Substitutions in a minibinder against human electron transfer flavoprotein beta subunit lysine methyltransferase

The target was human electron transfer flavoprotein beta subunit lysine methyltransferase.

Target sequence: AGSFLDPEIKAFLEENTEVTSSGSLTPEIQLRLLTPRCKFWWERADLWPHSDPYWAIYWPGGQALSRYLLDNPDVVRGKSVLDLGSGCGATAIAAKMSGASRILANDIDPIAGMAITLNCELNRLNPFPILIQNILNLEQDKWDLVVLGDMFYDEDLADSLHQWLKKCFWTYRTRVLIGDPGRPQFSGHSIQHHLHKVVEYSLLESTRQENSGLTTSTVWGFQP

Starting binder sequence: SAVLVYLDDDDDDDDDDDDLLYMANPDGDVVVIRLAEDGTSWSVYHATKEGIYAFIVEDVSLSDIVDLAYALMD

A model of the two together, with the target as the first chain:
Amino acid sequence: AGSFLDPEIKAFLEENTEVTSSGSLTPEIQLRLLTPRCKFWWERADLWPHSDPYWAIYWPGGQALSRYLLDNPDVVRGKSVLDLGSGCGATAIAAKMSGASRILANDIDPIAGMAITLNCELNRLNPFPILIQNILNLEQDKWDLVVLGDMFYDEDLADSLHQWLKKCFWTYRTRVLIGDPGRPQFSGHSIQHHLHKVVEYSLLESTRQENSGLTTSTVWGFQP
Amino acid sequence: SAVLVYLDDDDDDDDDDDDLLYMANPDGDVVVIRLAEDGTSWSVYHATKEGIYAFIVEDVSLSDIVDLAYALMD
């Protein structure tokens, strides 16, 4: 069903998340997040009545990407941008704030779609389309820029992303920016042969505490 | 980290359609676009305060569908 249009899902999200702009690299962006001040942060995962709320976490890779786009609006101004694995939507929101002309936010979880919608409203932005689909299963298409944060957490997914990104670059000359705090599946993956560091950010203390003491997050450019 | 626990098995499977594109504006206009089972056509629903408009678009790319959504919501 179209659960991200469901008023009960909306009410559940509003009751069980915190609206905040603090603790991240992007204080300009208000986000509805699951934080340690929320009841369900401390509950067993099986007591959460919906899909795993990864979309309610502002992950370090997404923070770095979002900060970079806000600081460098020329990267997106007038461009078409795909935010792959958008989660809470922060990077798509940063792209919108920075002047992207066309945005698609993509996630596989329809509840992420509701979260992205609510977060756009919090920031008083006109909406952008949200695709609930594994976009890797669709035909390749042209984008000026693809951004993805924190997506390299599984080796099979990393392999699929790497091949998909190569095809985007070779077919359409798509620019690709990847945000990642140095996860093992990213740092140890063959994609590293095609990456160059664009910028590295020091994470704020609350983000470090929530992410096992990671201290930095990096934006990487992709050149296969 | 513990927060990054992957797993959901299959027991949290909503009935949601994975082929749904959604766009709404503050005026209450909504576009919902679904990829048909044949994988080549898209059903478009555009709800406005003047009515609901529905049609099918065939043999177009995802980026064409995104452009259409923006055009409908202008």

All structures and binding effects described here were computed, and none was measured.

(1) The first candidate changed binder aspartate 18 to phenylalanine, aspartate 19 to asparagine and tyrosine 22 to alanine. It ranked about level with the starting design, which remained the incumbent. Phe18 lost a backbone hydrogen bond to target Gln133, while Asn19 preserved the aspartate's bonds. In the binder's first strand, Ala22 gave up packing against target Phe4 and Leu5 but kept the main-chain bond to target Ile130, which needs no particular side chain.

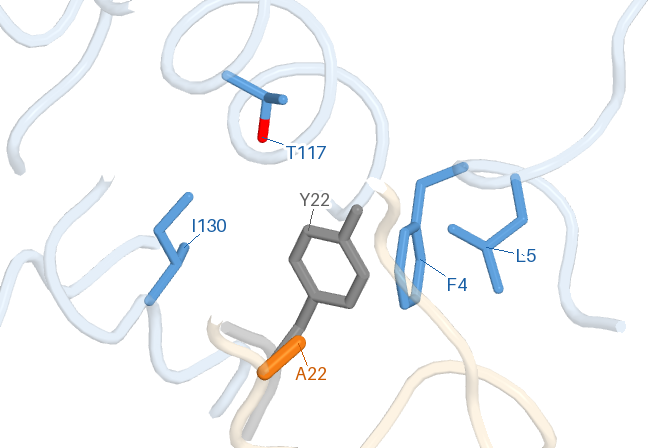
Binder tyrosine 22 (old side chain, gray) to alanine (new, orange), with target Phe4, Leu5 and Ile130 (blue). Each close-up shows one of several predicted models, with close polar atoms joined by dashes; some don't hold up in repeat predictions, and the text doesn't count them.

(2) Changing aspartate 29 to asparagine, in the binder's second strand, had a neutral predicted effect. Neither residue made lasting contact with the target, so the charge was apparently unimportant there, although the binder shifted position.

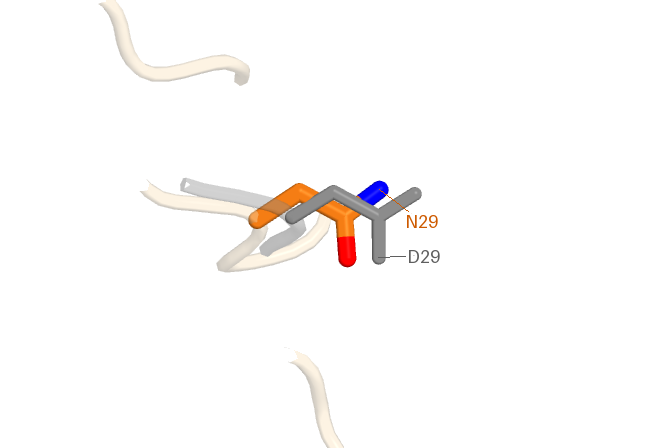
Binder aspartate 29 to asparagine, with no target residue near enough to show.

(3) With valine 3 to leucine and aspartate 18 to leucine, both in binder loop positions, the ranking was essentially unchanged. Leu3 only grazed target Trp59, and Leu18 exchanged the backbone bond to target Gln133 for packing against target Ala1. The binder's N-terminal segment found new contacts, while its Met23 and Asn25 left target Pro127.

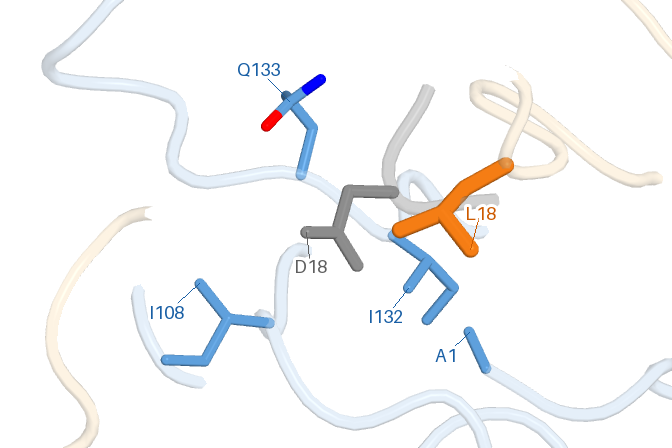
Binder aspartate 18 to leucine, with target Ala1, Ile108, Ile132 and Gln133.

(4) For serine 63 to threonine, in the binder's helix, the predicted effect was slightly positive. Threonine retained the backbone and side-chain hydrogen bonds to target Asp141 and added packing against that residue and target Trp143. Its extra methyl group probably supplied a little more contact without sacrificing the hydroxyl. This candidate became the incumbent.

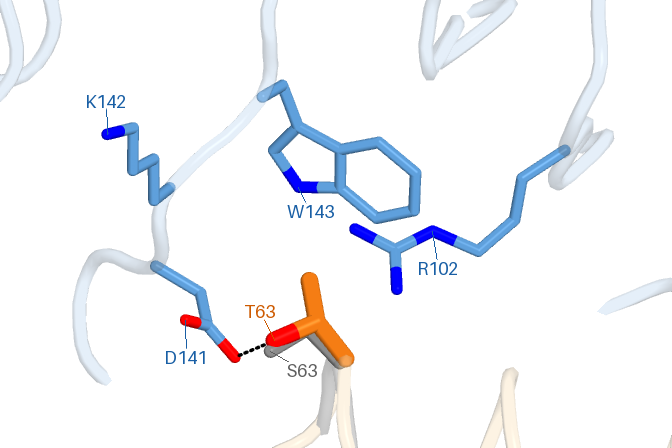
Binder serine 63 to threonine, with target Asp141, Lys142 and Trp143.

(5) Aspartate 17 to leucine and leucine 21 to isoleucine together left the binder on a par with the incumbent. Leu17 reached target Phe4, and Ile21 added target Leu131 to the existing contact with target Pro129. Binder Leu62 meanwhile lost its own contact with that leucine, so gains and losses may have cancelled. Neither substitution was kept.

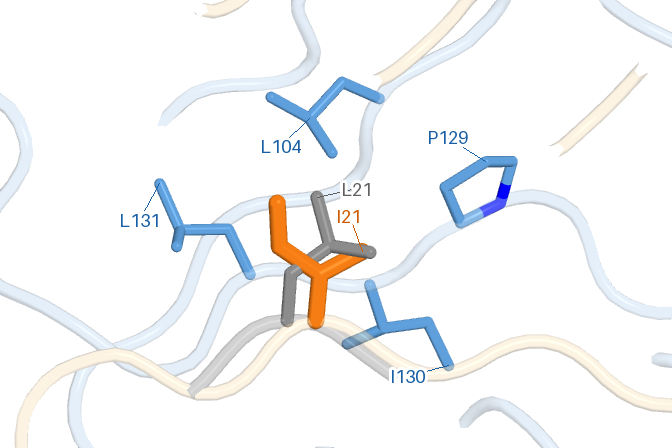
Binder leucine 21 to isoleucine, with target Leu104, Pro129 and Leu131.

(6) This candidate combined binder aspartate 19 to tyrosine, leucine 20 to threonine and threonine 63 back to serine. It came out ahead in the prediction. Where Asp19 had hydrogen-bonded to target Gln133, the larger Tyr19 lay against target Gln133, Asn134 and Leu138 and bonded to the Asn134 backbone. Binder Thr20 maintained the main-chain pairing with target Ile132, while Ser63 kept only its backbone bond to target Asp141. This comparison could not apportion the gain, and all three substitutions passed into the new incumbent.

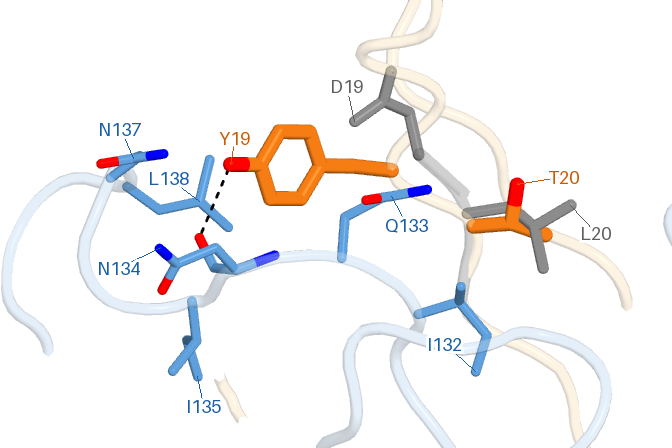
Binder aspartate 19 to tyrosine and leucine 20 to threonine, with target Ile132, Gln133, Asn134 and Leu138.

(7) Pairing tyrosine 22 to alanine with serine 63 to threonine made no appreciable difference to the prediction, and the incumbent stood. The binder's Tyr22 had touched target Phe4, Gly113, Ile130 and Ile132, whereas alanine retained only the Phe4 packing and the backbone bond to Ile130. Binder Thr63 regained its contacts with target Asp141 and Trp143, but Tyr19 lost some of its own as the binder moved.

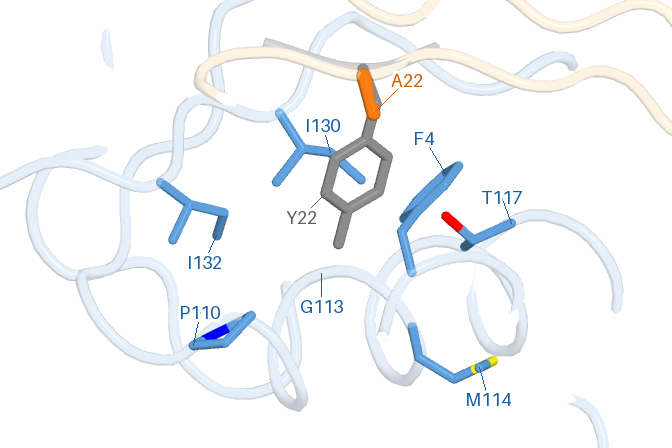
Binder tyrosine 22 to alanine, with target Phe4, Gly113, Ile130 and Ile132.

(8) A candidate carrying tyrosine 22 to alanine, asparagine 25 to arginine and serine 63 to threonine ranked lower than the incumbent and was dropped. Binder Ala22 and Thr63 made the same contacts as in candidate 7, leaving Arg25, the only sequence difference, as the likely cause. Like the asparagine, it merely brushed target Pro127, so its direct contacts did not explain the decline.

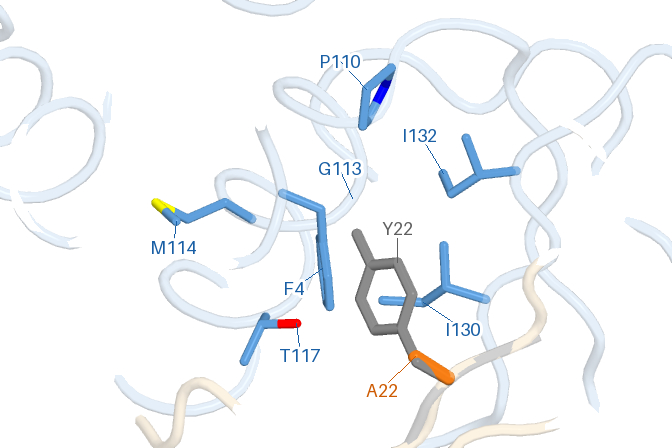
Binder tyrosine 22 to alanine, shown beside target Phe4, Gly113, Ile130 and Ile132.

(9) The predicted effect of binder leucine 4 to valine, leucine 7 to glutamine and tyrosine 22 to isoleucine was neutral. Residue 4 moved from target Tyr153 to target Asp52, and Gln7 picked up target Leu157. Ile22 kept its backbone bond and packed against target Phe4, Leu5 and Ile130, suggesting that this nonpolar patch did not require an aromatic partner. None of the substitutions was carried forward.

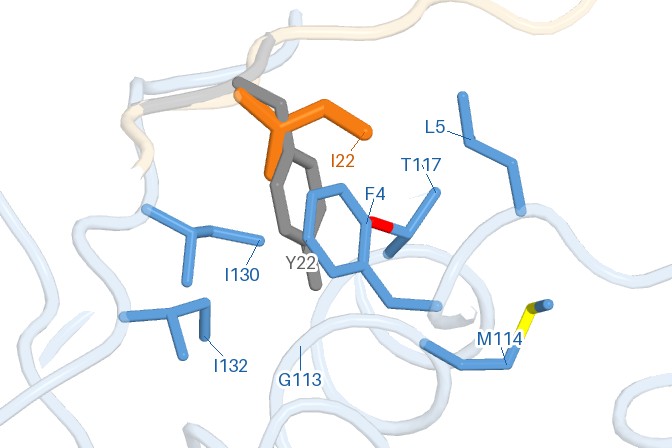
Binder tyrosine 22 to isoleucine, with target Phe4, Leu5 and Ile130.

(10) Tyrosine 22 to alanine, made alone, ranked about even with the incumbent and was not adopted. The binder again lost the ring's packing against target Gly113, Ile130 and Ile132, while keeping contact with target Phe4 and the main-chain bond. Binder Asp18 gained hydrogen bonds to target Ser3. Either the ring contributed little despite its broad contact, or the rearrangement compensated for its removal.

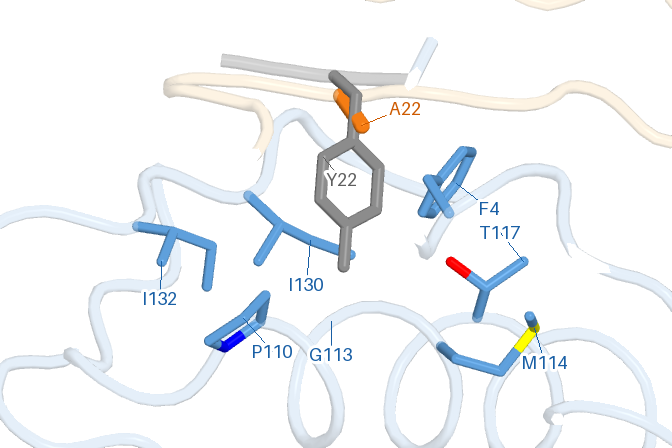
Binder tyrosine 22 to alanine, among target Phe4, Gly113, Ile130 and Ile132.

(11) With threonine 20 changed back to leucine, the candidate was expected to be a much weaker binder. Leu20 preserved the backbone bond to target Ile132 and even added packing against target Phe4, but the binder shifted and its Tyr19 lost both packing and hydrogen bonding to target Asn134. Threonine is β-branched and favors extended strands, so it may have held this segment in a shape that suited the neighboring tyrosine. Thr20 stayed in the incumbent.

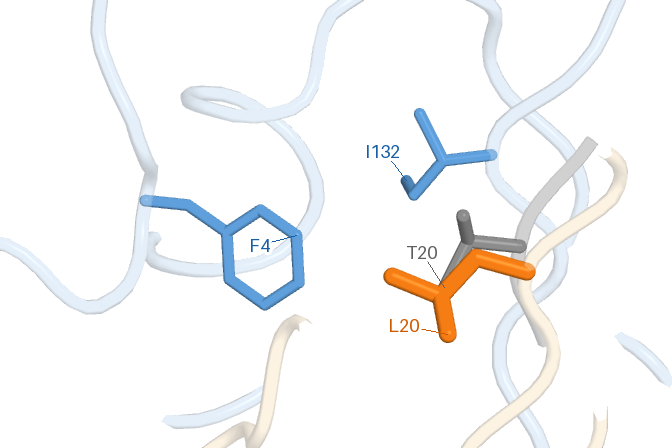
Binder threonine 20 to leucine, with target Phe4 and Ile132.

(12) Leucine 21 to phenylalanine, in the binder's first strand, had a negative predicted effect. The ring contacted target Leu104 and Leu131 in place of target Pro129. Binder Leu62 lost its packing against target Leu104, and binder Tyr22 came away from target Ile132. The bulkier side chain plausibly competed with the binder's own helix for the same surface. Leu21 was retained.

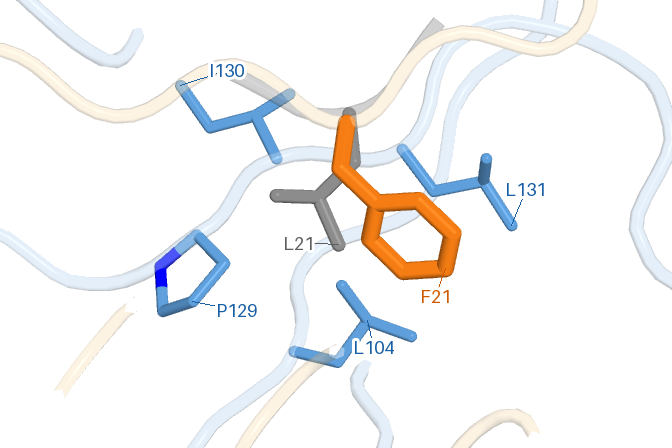
Binder leucine 21 to phenylalanine, with target Leu104, Pro129 and Leu131.

(13) Binder aspartate 18 to leucine and alanine 24 to leucine were made together, and the candidate ranked higher. Residue 18 only skimmed target Ile132 and Gln133 before and after. Ala24 had scarcely reached target Pro127, whereas Leu24 packed against target Phe4 and Leu5. This hydrophobic contact was the more evident explanation, although it was not tested separately. Hydrogen bonds also formed from binder Asp16 to target Gln133 and from binder Ser63 to target Asp141. Both leucines entered the new incumbent.

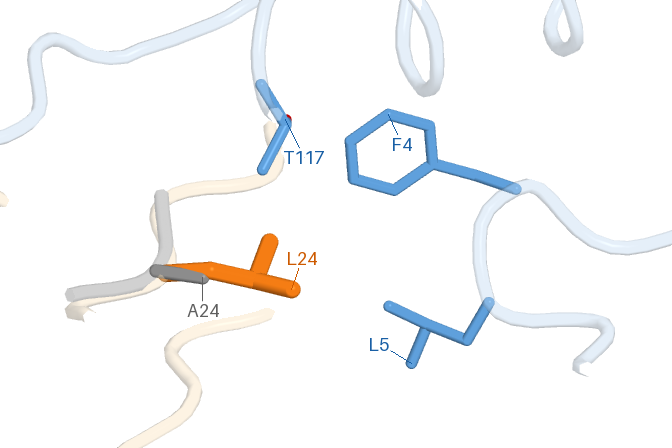
Binder alanine 24 to leucine, with target Phe4, Leu5 and Thr117.

(14) The combination of valine 3 to leucine, valine 5 to glutamate and tyrosine 19 to asparagine came out neither ahead nor behind in the prediction. Binder residues 3 and 5 had no persistent target contact in either form. Asn19 replaced the tyrosine's interactions with a main-chain bond to target Ile132 and a hydrogen bond to target Gln133. The incumbent was unchanged.

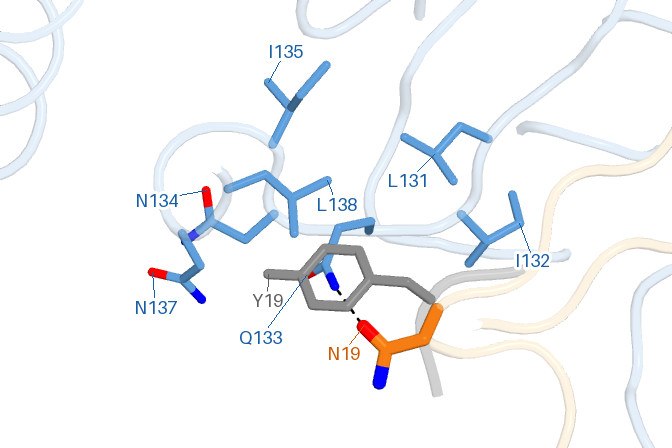
Binder tyrosine 19 to asparagine, with target Ile132, Gln133, Asn134 and Leu138.

(15) On its own, valine 3 to leucine left the ranking much as it was and was not kept. Unlike the valine, Leu3 packed against target Tyr54 and Ile108, and it formed a backbone hydrogen bond to target Tyr153. However, the binder's first strand lost contacts with target Pro127 and Leu5, which may have offset any benefit.

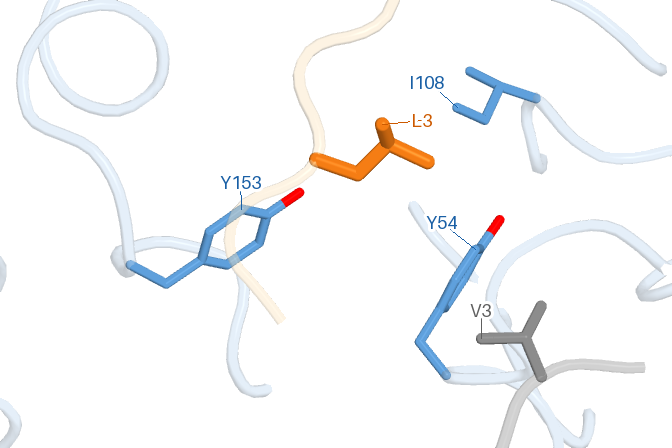
Binder valine 3 to leucine, with the old binder overlaid on the new pose, beside target Tyr54, Ile108 and Tyr153.

(16) As a single substitution, binder tyrosine 19 to asparagine had no clear predicted effect. As in candidate 14, hydrogen bonds to target Ile132 and Gln133 took the place of the tyrosine's contacts with target Gln133, Asn134 and Leu138. A small neutral amide thus appeared to serve about as well as the ring. The incumbent kept Tyr19.

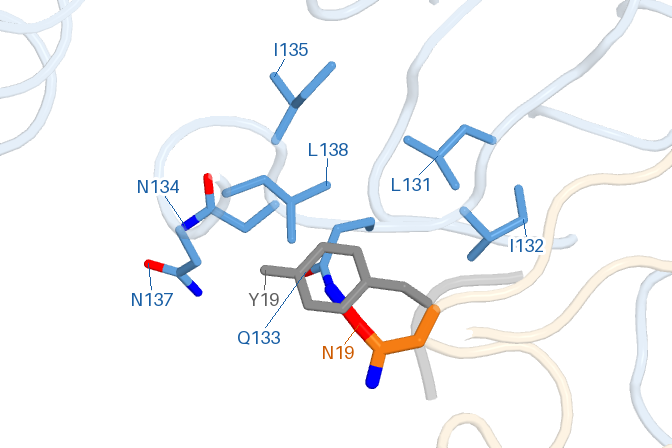
Binder tyrosine 19 to asparagine, shown beside target Ile132, Gln133, Asn134 and Leu138.

(17) When aspartate 16 in the binder's acidic loop was changed to tyrosine, the candidate came out behind in the prediction. Asp16 had rested against target Gly2 and hydrogen-bonded to the backbone of target Ser3 and, through its own backbone, to target Gln133. Tyr16 made no stable contact. A compact carboxylate readily accepts hydrogen bonds from backbone amides, a role the long aromatic side chain probably could not fill here. Asp16 was retained.

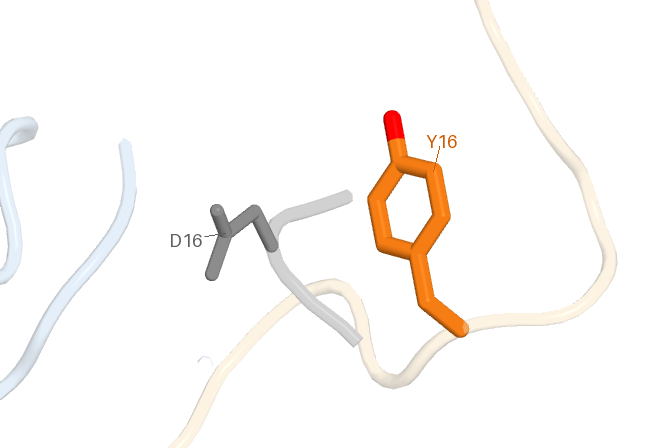
Binder aspartate 16 to tyrosine, with the old binder overlaid on the new pose and no target residue near enough to show.

The best design overall was candidate 13, which ranked far higher than the starting design and had a confidently predicted interface. It carried aspartate 18 to leucine, aspartate 19 to tyrosine, leucine 20 to threonine and alanine 24 to leucine, with position 63 back at serine.

Final binder sequence: SAVLVYLDDDDDDDDDDLYTLYMLNPDGDVVVIRLAEDGTSWSVYHATKEGIYAFIVEDVSLSDIVDLAYALMD

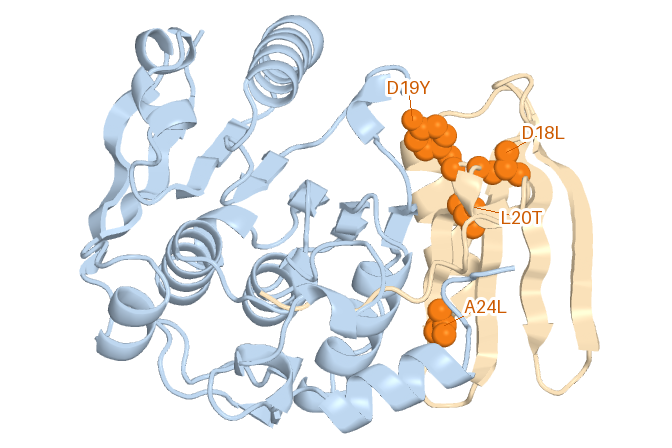
The final complex, with the target in pale blue, the binder in pale orange and side chains that differ from the start as orange spheres.

The predictions favored a binder strand that paired its backbone with target Ile132 and Ile130 through positions 20 and 22. Position 20 strongly preferred threonine to leucine in the presence of Tyr19. Position 21 suited a medium aliphatic side chain against target Pro129, while Met23 covered target Pro127 to Pro129. Leucine at 24, reaching target Phe4 and Leu5, was favored jointly with Leu18. In the preceding loop, position 16 preferred aspartate, and position 19 accepted tyrosine or asparagine. Position 22 tolerated tyrosine, isoleucine or alanine.

The binder's helix supplied the rest of the modelled interface. Nonpolar Leu62 and Val66 covered target Leu104, a small hydroxyl residue at 63 bonded to target Asp141, Asp67 formed a salt bridge with target Arg102, and Tyr70 lay against target Arg102, Phe128 and Pro129. Of these helix positions only 63 was varied, so the needs of the others were inferred from contacts alone.

The predictions disfavored leucine at binder position 20, aromatic bulk at 16 or 21 and, in the one background tested, arginine at 25. Candidates with substitutions near the binder's N-terminus brought no predicted gain, and that segment's contacts wandered as the pose changed, making them a poor guide to a better design.